Side-chain choices for a minibinder against a heavy metal transporter

This site on a heavy metal transporter from Betaproteobacteria posed a mixed chemical problem. Its small alanine and valine patch offered little nonpolar surface to bury, while the surrounding carboxylates, lysines and polar loop residues were costly to strip of water.

Target sequence, possibly one domain of the protein: MIAFEVNDMTCGHCVSTITKALKAVDHAAKVQIDLATHRVLVEPNSADADELAEAIKDAGYSPTPVAPTNVTTEKTTSSCCGCGSR

Starting minibinder, 91 residues: SPARMIARMMFEAAMRGDHRLMIRAIRMLQSPRVIREAARELAMMILAQGPRAEAVAERVFEEMQKVYKQLSKETRRNLRRMNIHLMDYLN

Folding the sequences together gives this model.
């Protein structure tokens, strides 16, 4: 799964344009776009992140790669395992 | 017409799994007009398949995607533009 942040995506018509651009690279890809967070999530079939980013740029937008699952805001709780005995 | 020839080459390459012919055909997409016209011609060939048109369209896209990484950046852009038109004509 590949994710981009596209902050210049301002309306629902941009969603359609970006979806078509991505499907033009990878027709079988699954695309989810969240306009509120400016996030584009792609489950590619055969394309890689560079190819998908090029397609978004060619459509006239400015993609920035981001973590696909939003787990980057929370590290594993890295305190030492277990309490010290005594 | 050059657009029809390109579309026929792409269609035949997809049906035969001929990656070299596919790459050659895609590289001939050199202008916005040729790109749009080839997409129209290819869409007509796909729709002429009747009930099989959806499956044939999927095969055509799959075969283009198999060669995508072998294309230069400029040629990839031309293919993307053609595919946007193709999806529009098929819908």
């Amino acid at each position: 799964m590949i994710a981009f942040e596209v902050n210049d995506m301002t309306c629902g018509h941009c969603v359609s344009t970006i979806t078509k651009a991505l499907k033009a690279v990878d027709h079988a890809a699954k695309v989810q776009i969240d306009l509120a967070t400016h996030r584009v999530l792609v489950e590619p079939n055969s394309a890689d992140a560079d190819e998908l980013a090029e397609a978004i740029k060619d459509a006239g937008y400015s993609p920035t790669p981001v973590a696909p699952t939003n787990v980057t805001t929370e590290k594993t709780t890295s305190s030492c395992c277990g309490c010290g005995s005594r | 017409s050059p657009a029809r020839m390109i579309a026929r080459m792409m269609f035949e390459a997809a049906m035969r799994g001929d990656h070299r012919l596919m790459i050659r055909a895609i590289r001939m997409l050199q202008s916005p007009r040729v790109i749009r016209e080839a997409a129209r011609e290819l869409a007509m060939m796909i729709l002429a398949q009747g009930p099989r048109a959806e499956a044939v369209a999927e095969r055509v896209f799959e075969e283009m995607q198999k060669v995508y990484k072998q294309l230069s950046k400029e040629t990839r852009r031309n293919l993307r533009r053609m595919n946007i038109h193709l999806m529009d004509y098929l819908n």

All structures and effects on binding described here were computed rather than measured, and may be mistaken.

The binder initially used two helices. On helix 4, F61, Q65, Y68 and K69 faced target V25 to H27, S46, D48 and E51. Helix 5 ran from target E54 and D58 across A24 to K20. Each trial was built on and compared with the best design so far, called the reference.

1. Y68A+N83H gave a large predicted loss. On helix 4, Y68 had rested against target V25 and E51, while N83 on helix 5 had hydrogen-bonded to the backbone of target A24. The variant could not be placed reliably. Alanine removed a broad ring and histidine changed the hydrogen-bonding geometry, so either could have been responsible.

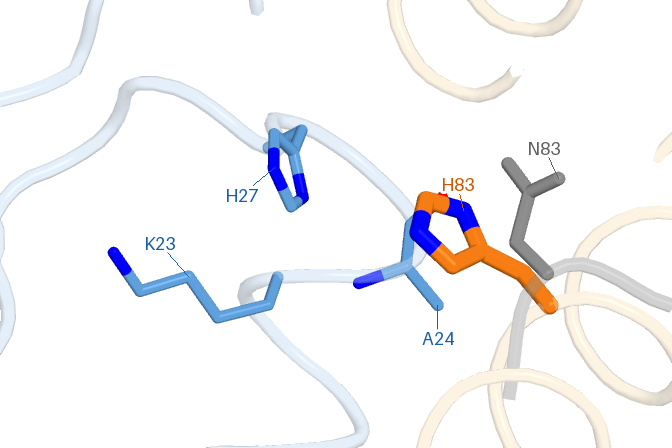
N83H near target K23, A24 and H27, with the old side chain gray, the new one orange and target residues blue. Each close-up shows one of several predicted models, with close polar atoms joined by dashes; the text counts only contacts that most of the models share.

2. With R80K+R81K on helix 5, the modelled interface deteriorated sharply. R80 had lain across target V25 and A55 and formed salt bridges with E54 and D58, whereas binder R81 only grazed that aspartate. No trustworthy binding mode emerged. Since charge was conserved, arginine's reach and flat, branched guanidinium group probably mattered.

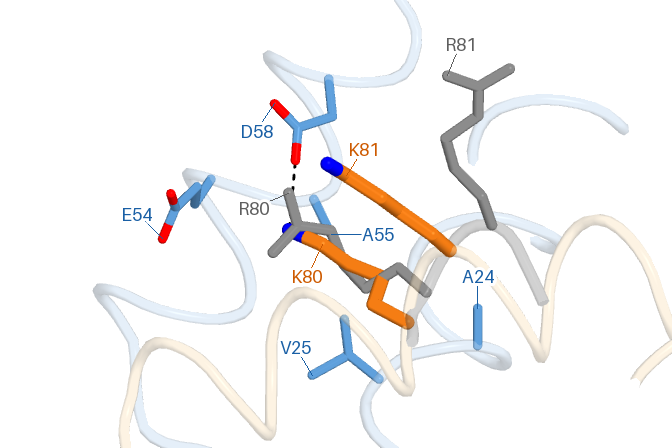
R80K+R81K beside target A24, V25, E54, A55 and D58.

3. Y68R+K69R on helix 4 improved the modelled interface and became the reference. R68 kept tyrosine's contact with target V25, hydrogen-bonded to that residue's backbone and to S46, and paired with E51. R69 leaned on target S46, giving up lysine's salt bridge to D48. Elsewhere, binder E58 gained a hydrogen bond to target H27. The new polar network plausibly helped, but neither substitution was tested alone.

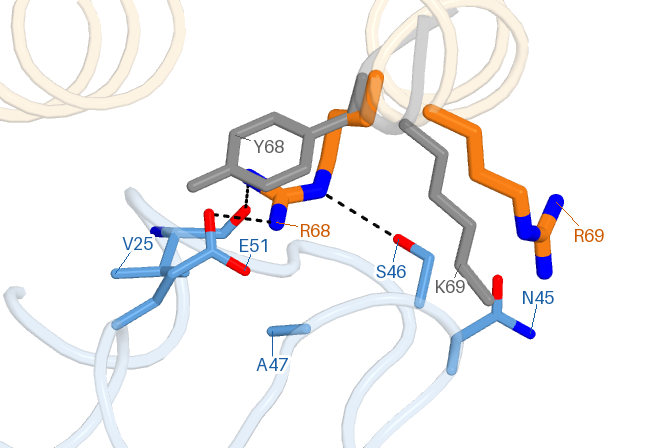
Y68R+K69R near target V25, S46 and E51, with the old binder laid onto the new pose.

4. Q65R+R68Y produced a large predicted gain, and both were carried forward. Q65 had hydrogen-bonded to target D26, H27, N45 and S46. R65 concentrated on target S46, including its backbone, and took over the E51 salt bridge, while the restored Y68 again covered target V25 and E51. Binder R69 now reached target D48 and the S46 backbone, although binder E58, K73 and R76 lost polar contacts. Helix 4 seemed better arranged with arginines at 65 and 69 and a ring between them.

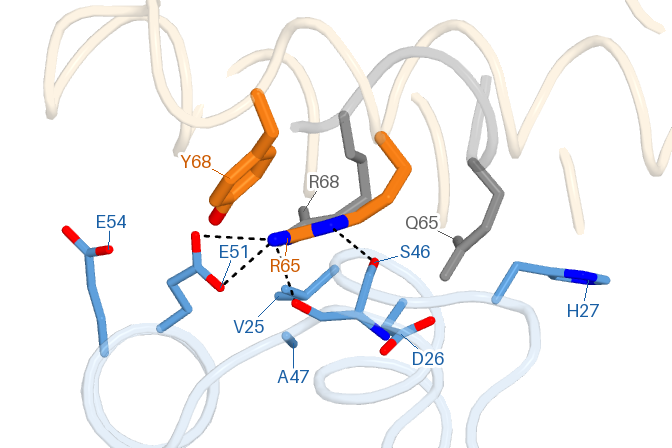
Q65R+R68Y among target V25, D26, H27, S46 and E51.

5. After I84F+D88E on helix 5, the modelled interface deteriorated badly. I84 had touched target K20 and A24, and phenylalanine exchanged the A24 contact for A21. Binder E88 only brushed target K20, where aspartate had made a salt bridge, and binder R80 lost its bridge to target D58. The larger side chains may have disturbed how the helix sat.

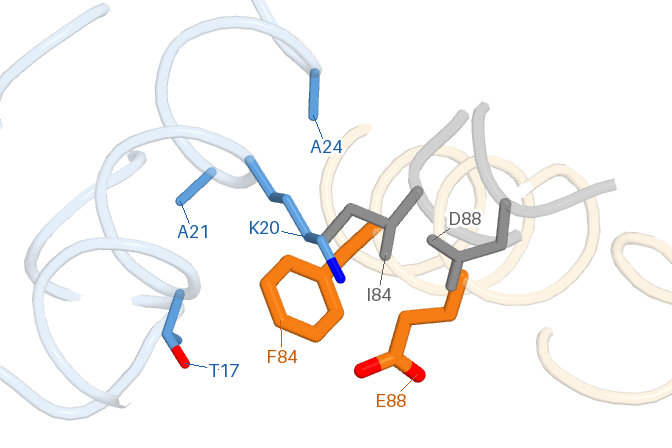
I84F+D88E facing target T17, K20, A21 and A24.

6. R80H+D88N brought a heavy predicted loss, with no dependable placement of the binder. R80 had paired with target E54 and D58, and binder D88 with target K20. Histidine is shorter than arginine and mostly uncharged, and asparagine is neutral, so helix 5 probably lost charge pairing on both sides of the nonpolar patch.

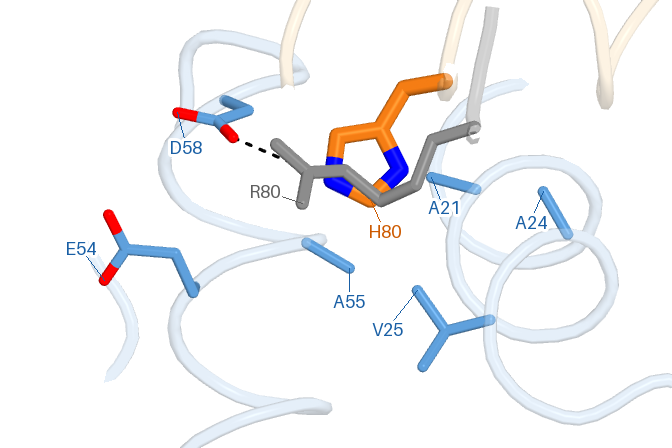
R80H near target A24, V25, E54, A55 and D58.

7. For F61Y+R65L on helix 4, the predicted loss was large. Either ring at 61 contacted target H27. Leucine, however, settled against target V25 and D26 and could not reproduce arginine's bonds to S46 and E51. That made binder position 65 the likelier cause.

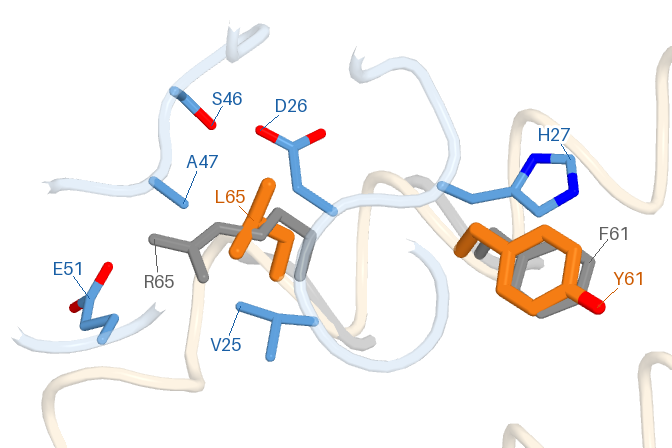
F61Y+R65L beside target V25, D26, H27, S46 and E51.

8. R80H+N83D made the modelled interface deteriorate severely, leaving the binder's position uncertain. Histidine was unlikely to span target A24 to D58 as R80 had. Aspartate, unlike binder N83, had no side-chain donor for a backbone carbonyl such as that of target A24. The two effects could not be separated.

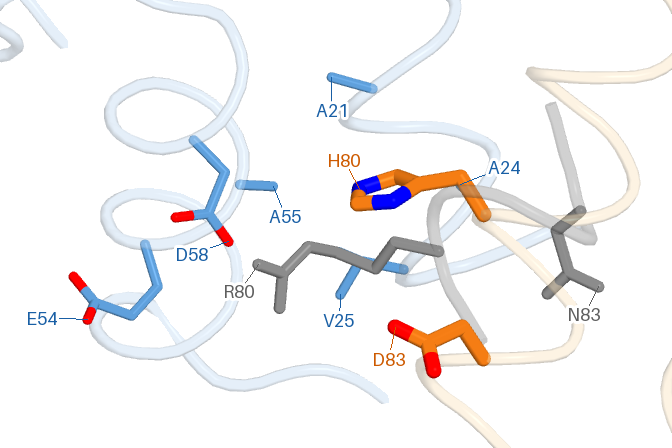
R80H+N83D near target A24, V25, E54 and D58.

9. F61Y+R69K left the modelled interface essentially unchanged, and neither was kept. Y61 still met target H27. K69 preserved the salt bridges to target D48 and E51 but lacked the hydrogen bond to the S46 backbone. Positive charge thus appeared sufficient at 69, and the apparent tolerance of tyrosine strengthened the case against R65L in trial 7.

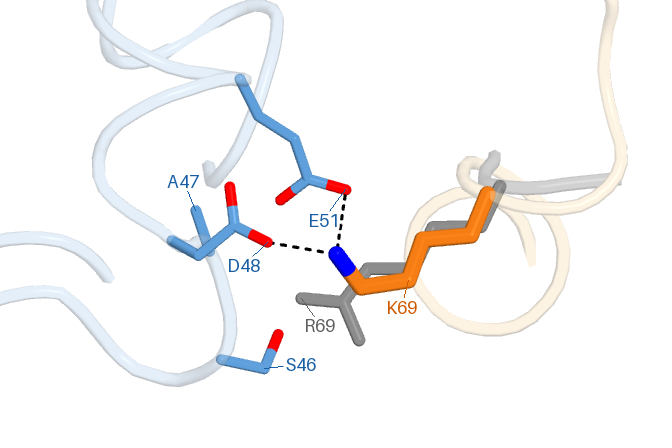
R69K alongside target S46, A47, D48 and E51.

10. R77K+R80M on helix 5 led to a large predicted loss. Both arginines had formed salt bridges with target D58, and the variant had no reliable docking arrangement. Methionine could in principle cover the nonpolar patch, but it offered the acids no charge, and lysine at 77 may have been a poorer partner too.

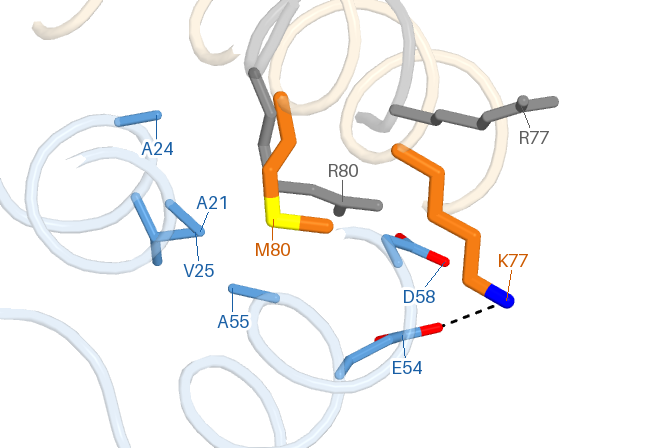
R77K+R80M facing target A24, V25, E54, A55 and D58.

11. Under F61V+R65L, the modelled interface deteriorated greatly, and the new contacts could not be trusted. Leucine again removed the group that had bonded to target S46 and E51. Valine also took away the ring beside target H27, which may explain why placement became uncertain here but not in trial 7.

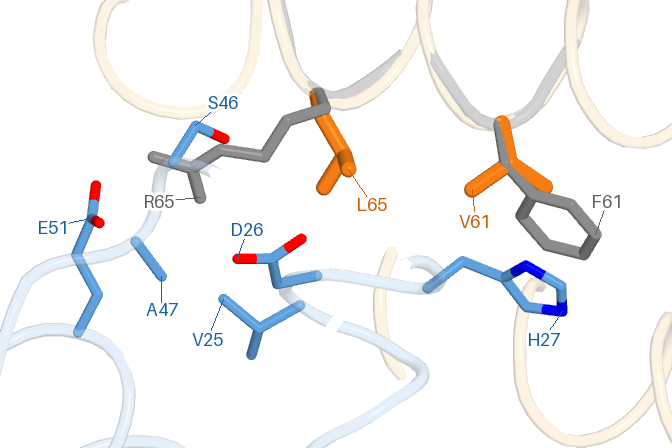
F61V+R65L laid onto the earlier design's pose, near target V25, H27, S46 and E51.

12. R69T+R76K resulted in a predicted loss. Short, neutral T69 only skimmed target E51, giving up the salt bridges to D48 and E51 and the bond to S46. On helix 5, position 76 lost a marginal contact with target E54, and binder R80 lost its bridge to that acid. Together with trial 9, this suggested that 69 needed a long, positive side chain.

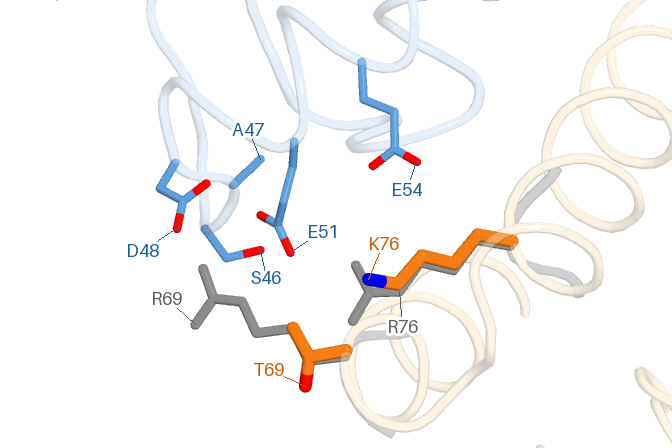
R69T+R76K near target S46, D48, E51 and E54.

13. R65Q+K73R caused a steep predicted loss. Position 73 on helix 5 hardly reached target E54 with either residue. Q65 lay against target V25 and D26, much as leucine had, without the bonds to S46 and E51. Polarity alone apparently could not replace arginine's length and charge.

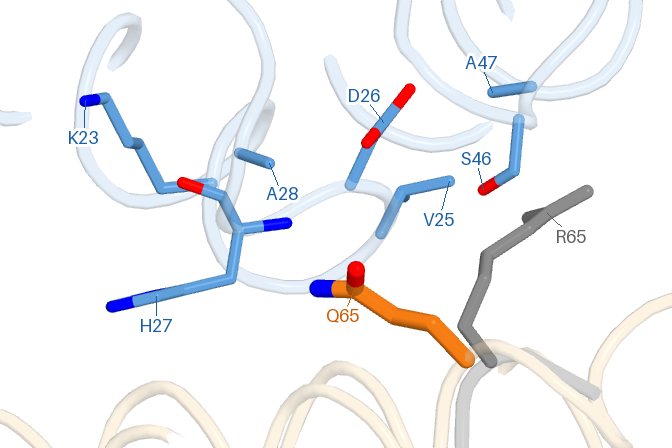
R65Q among target V25, D26, H27, S46 and A47.

14. With F61Y+Y68L, the modelled interface deteriorated markedly, and no convincing complex was found. Because F61Y had been tolerated in trial 9, suspicion fell on leucine. It was hydrophobic, but probably lacked the reach and flat face that Y68 had presented to target V25 and E51.

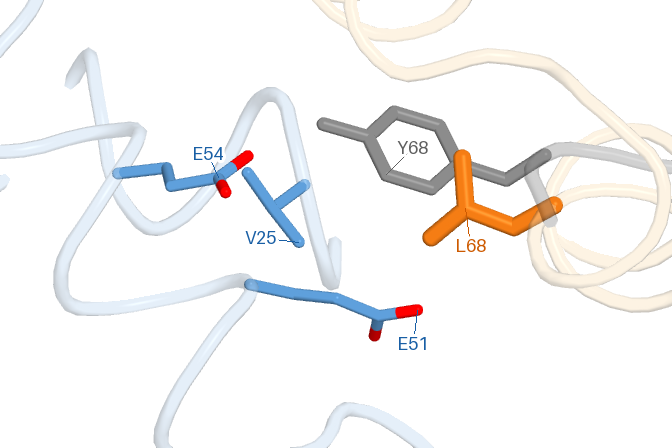
Y68L beside target V25, E51 and E54.

15. M10I+M64N yielded a predicted gain and became the reference. Neither position, on helices 1 and 4 respectively, had lasting contact with the target before or after, so the contacts did not explain the result. A change in the binder's internal packing was one possibility.

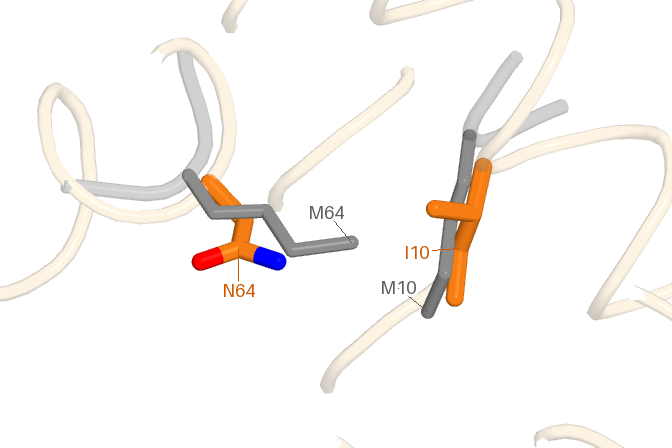
M10I+M64N, with no target residue close enough to be drawn.

16. R80M+R81E on helix 5 incurred a large predicted loss, and the binding mode was unresolved. In this reference both arginines paired with target D58, and R80 also covered target A24, V25 and A55. Removing both positive charges and putting a carboxylate near that aspartate probably replaced attraction with repulsion.

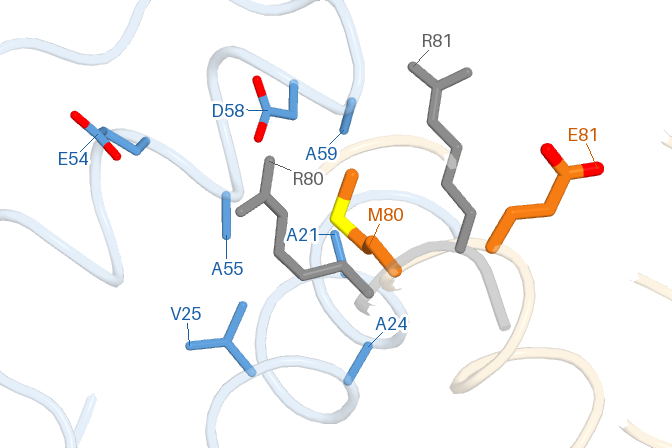
R80M+R81E near target A24, V25, A55 and D58.

The best design came from trial 15. It carried M10I+M64N+Q65R+K69R, with a confidently modelled interface and a large predicted gain over the start.

Final sequence: SPARMIARMIFEAAMRGDHRLMIRAIRMLQSPRVIREAARELAMMILAQGPRAEAVAERVFEENRKVYRQLSKETRRNLRRMNIHLMDYLN

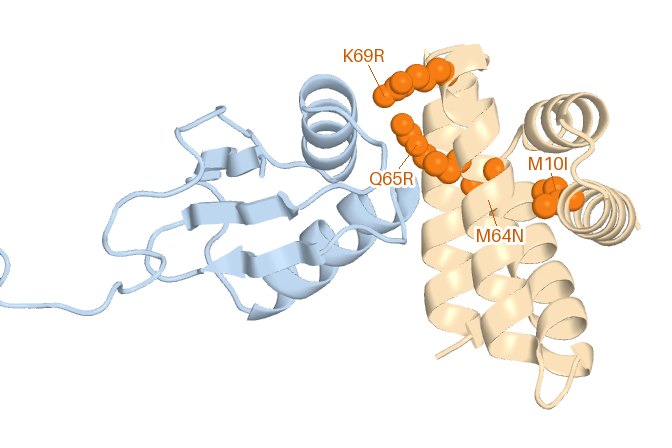
The whole final complex, with the target pale blue, the binder pale orange and side chains that differ from the start as orange spheres.

The predictions favored long, positive side chains facing this target's acids. On helix 4, that meant arginine at 65 for target S46 and E51, and arginine or lysine at 69 for target D48 and E51. They were best accompanied by tyrosine at 68 over target V25 and an aromatic ring at 61 against target H27. On helix 5, the predictions favored arginine at 80, which covered the nonpolar patch while reaching target D58. Every variant replacing it fared far worse, though each carried a second substitution. The favored designs also retained binder N83, I84, M87 and D88 along the target's K20 to A24 stretch.

The predictions argued against shortening or neutralizing binder positions 65, 69 and 80, putting aliphatic residues at 68, and enlarging 84 and 88 together.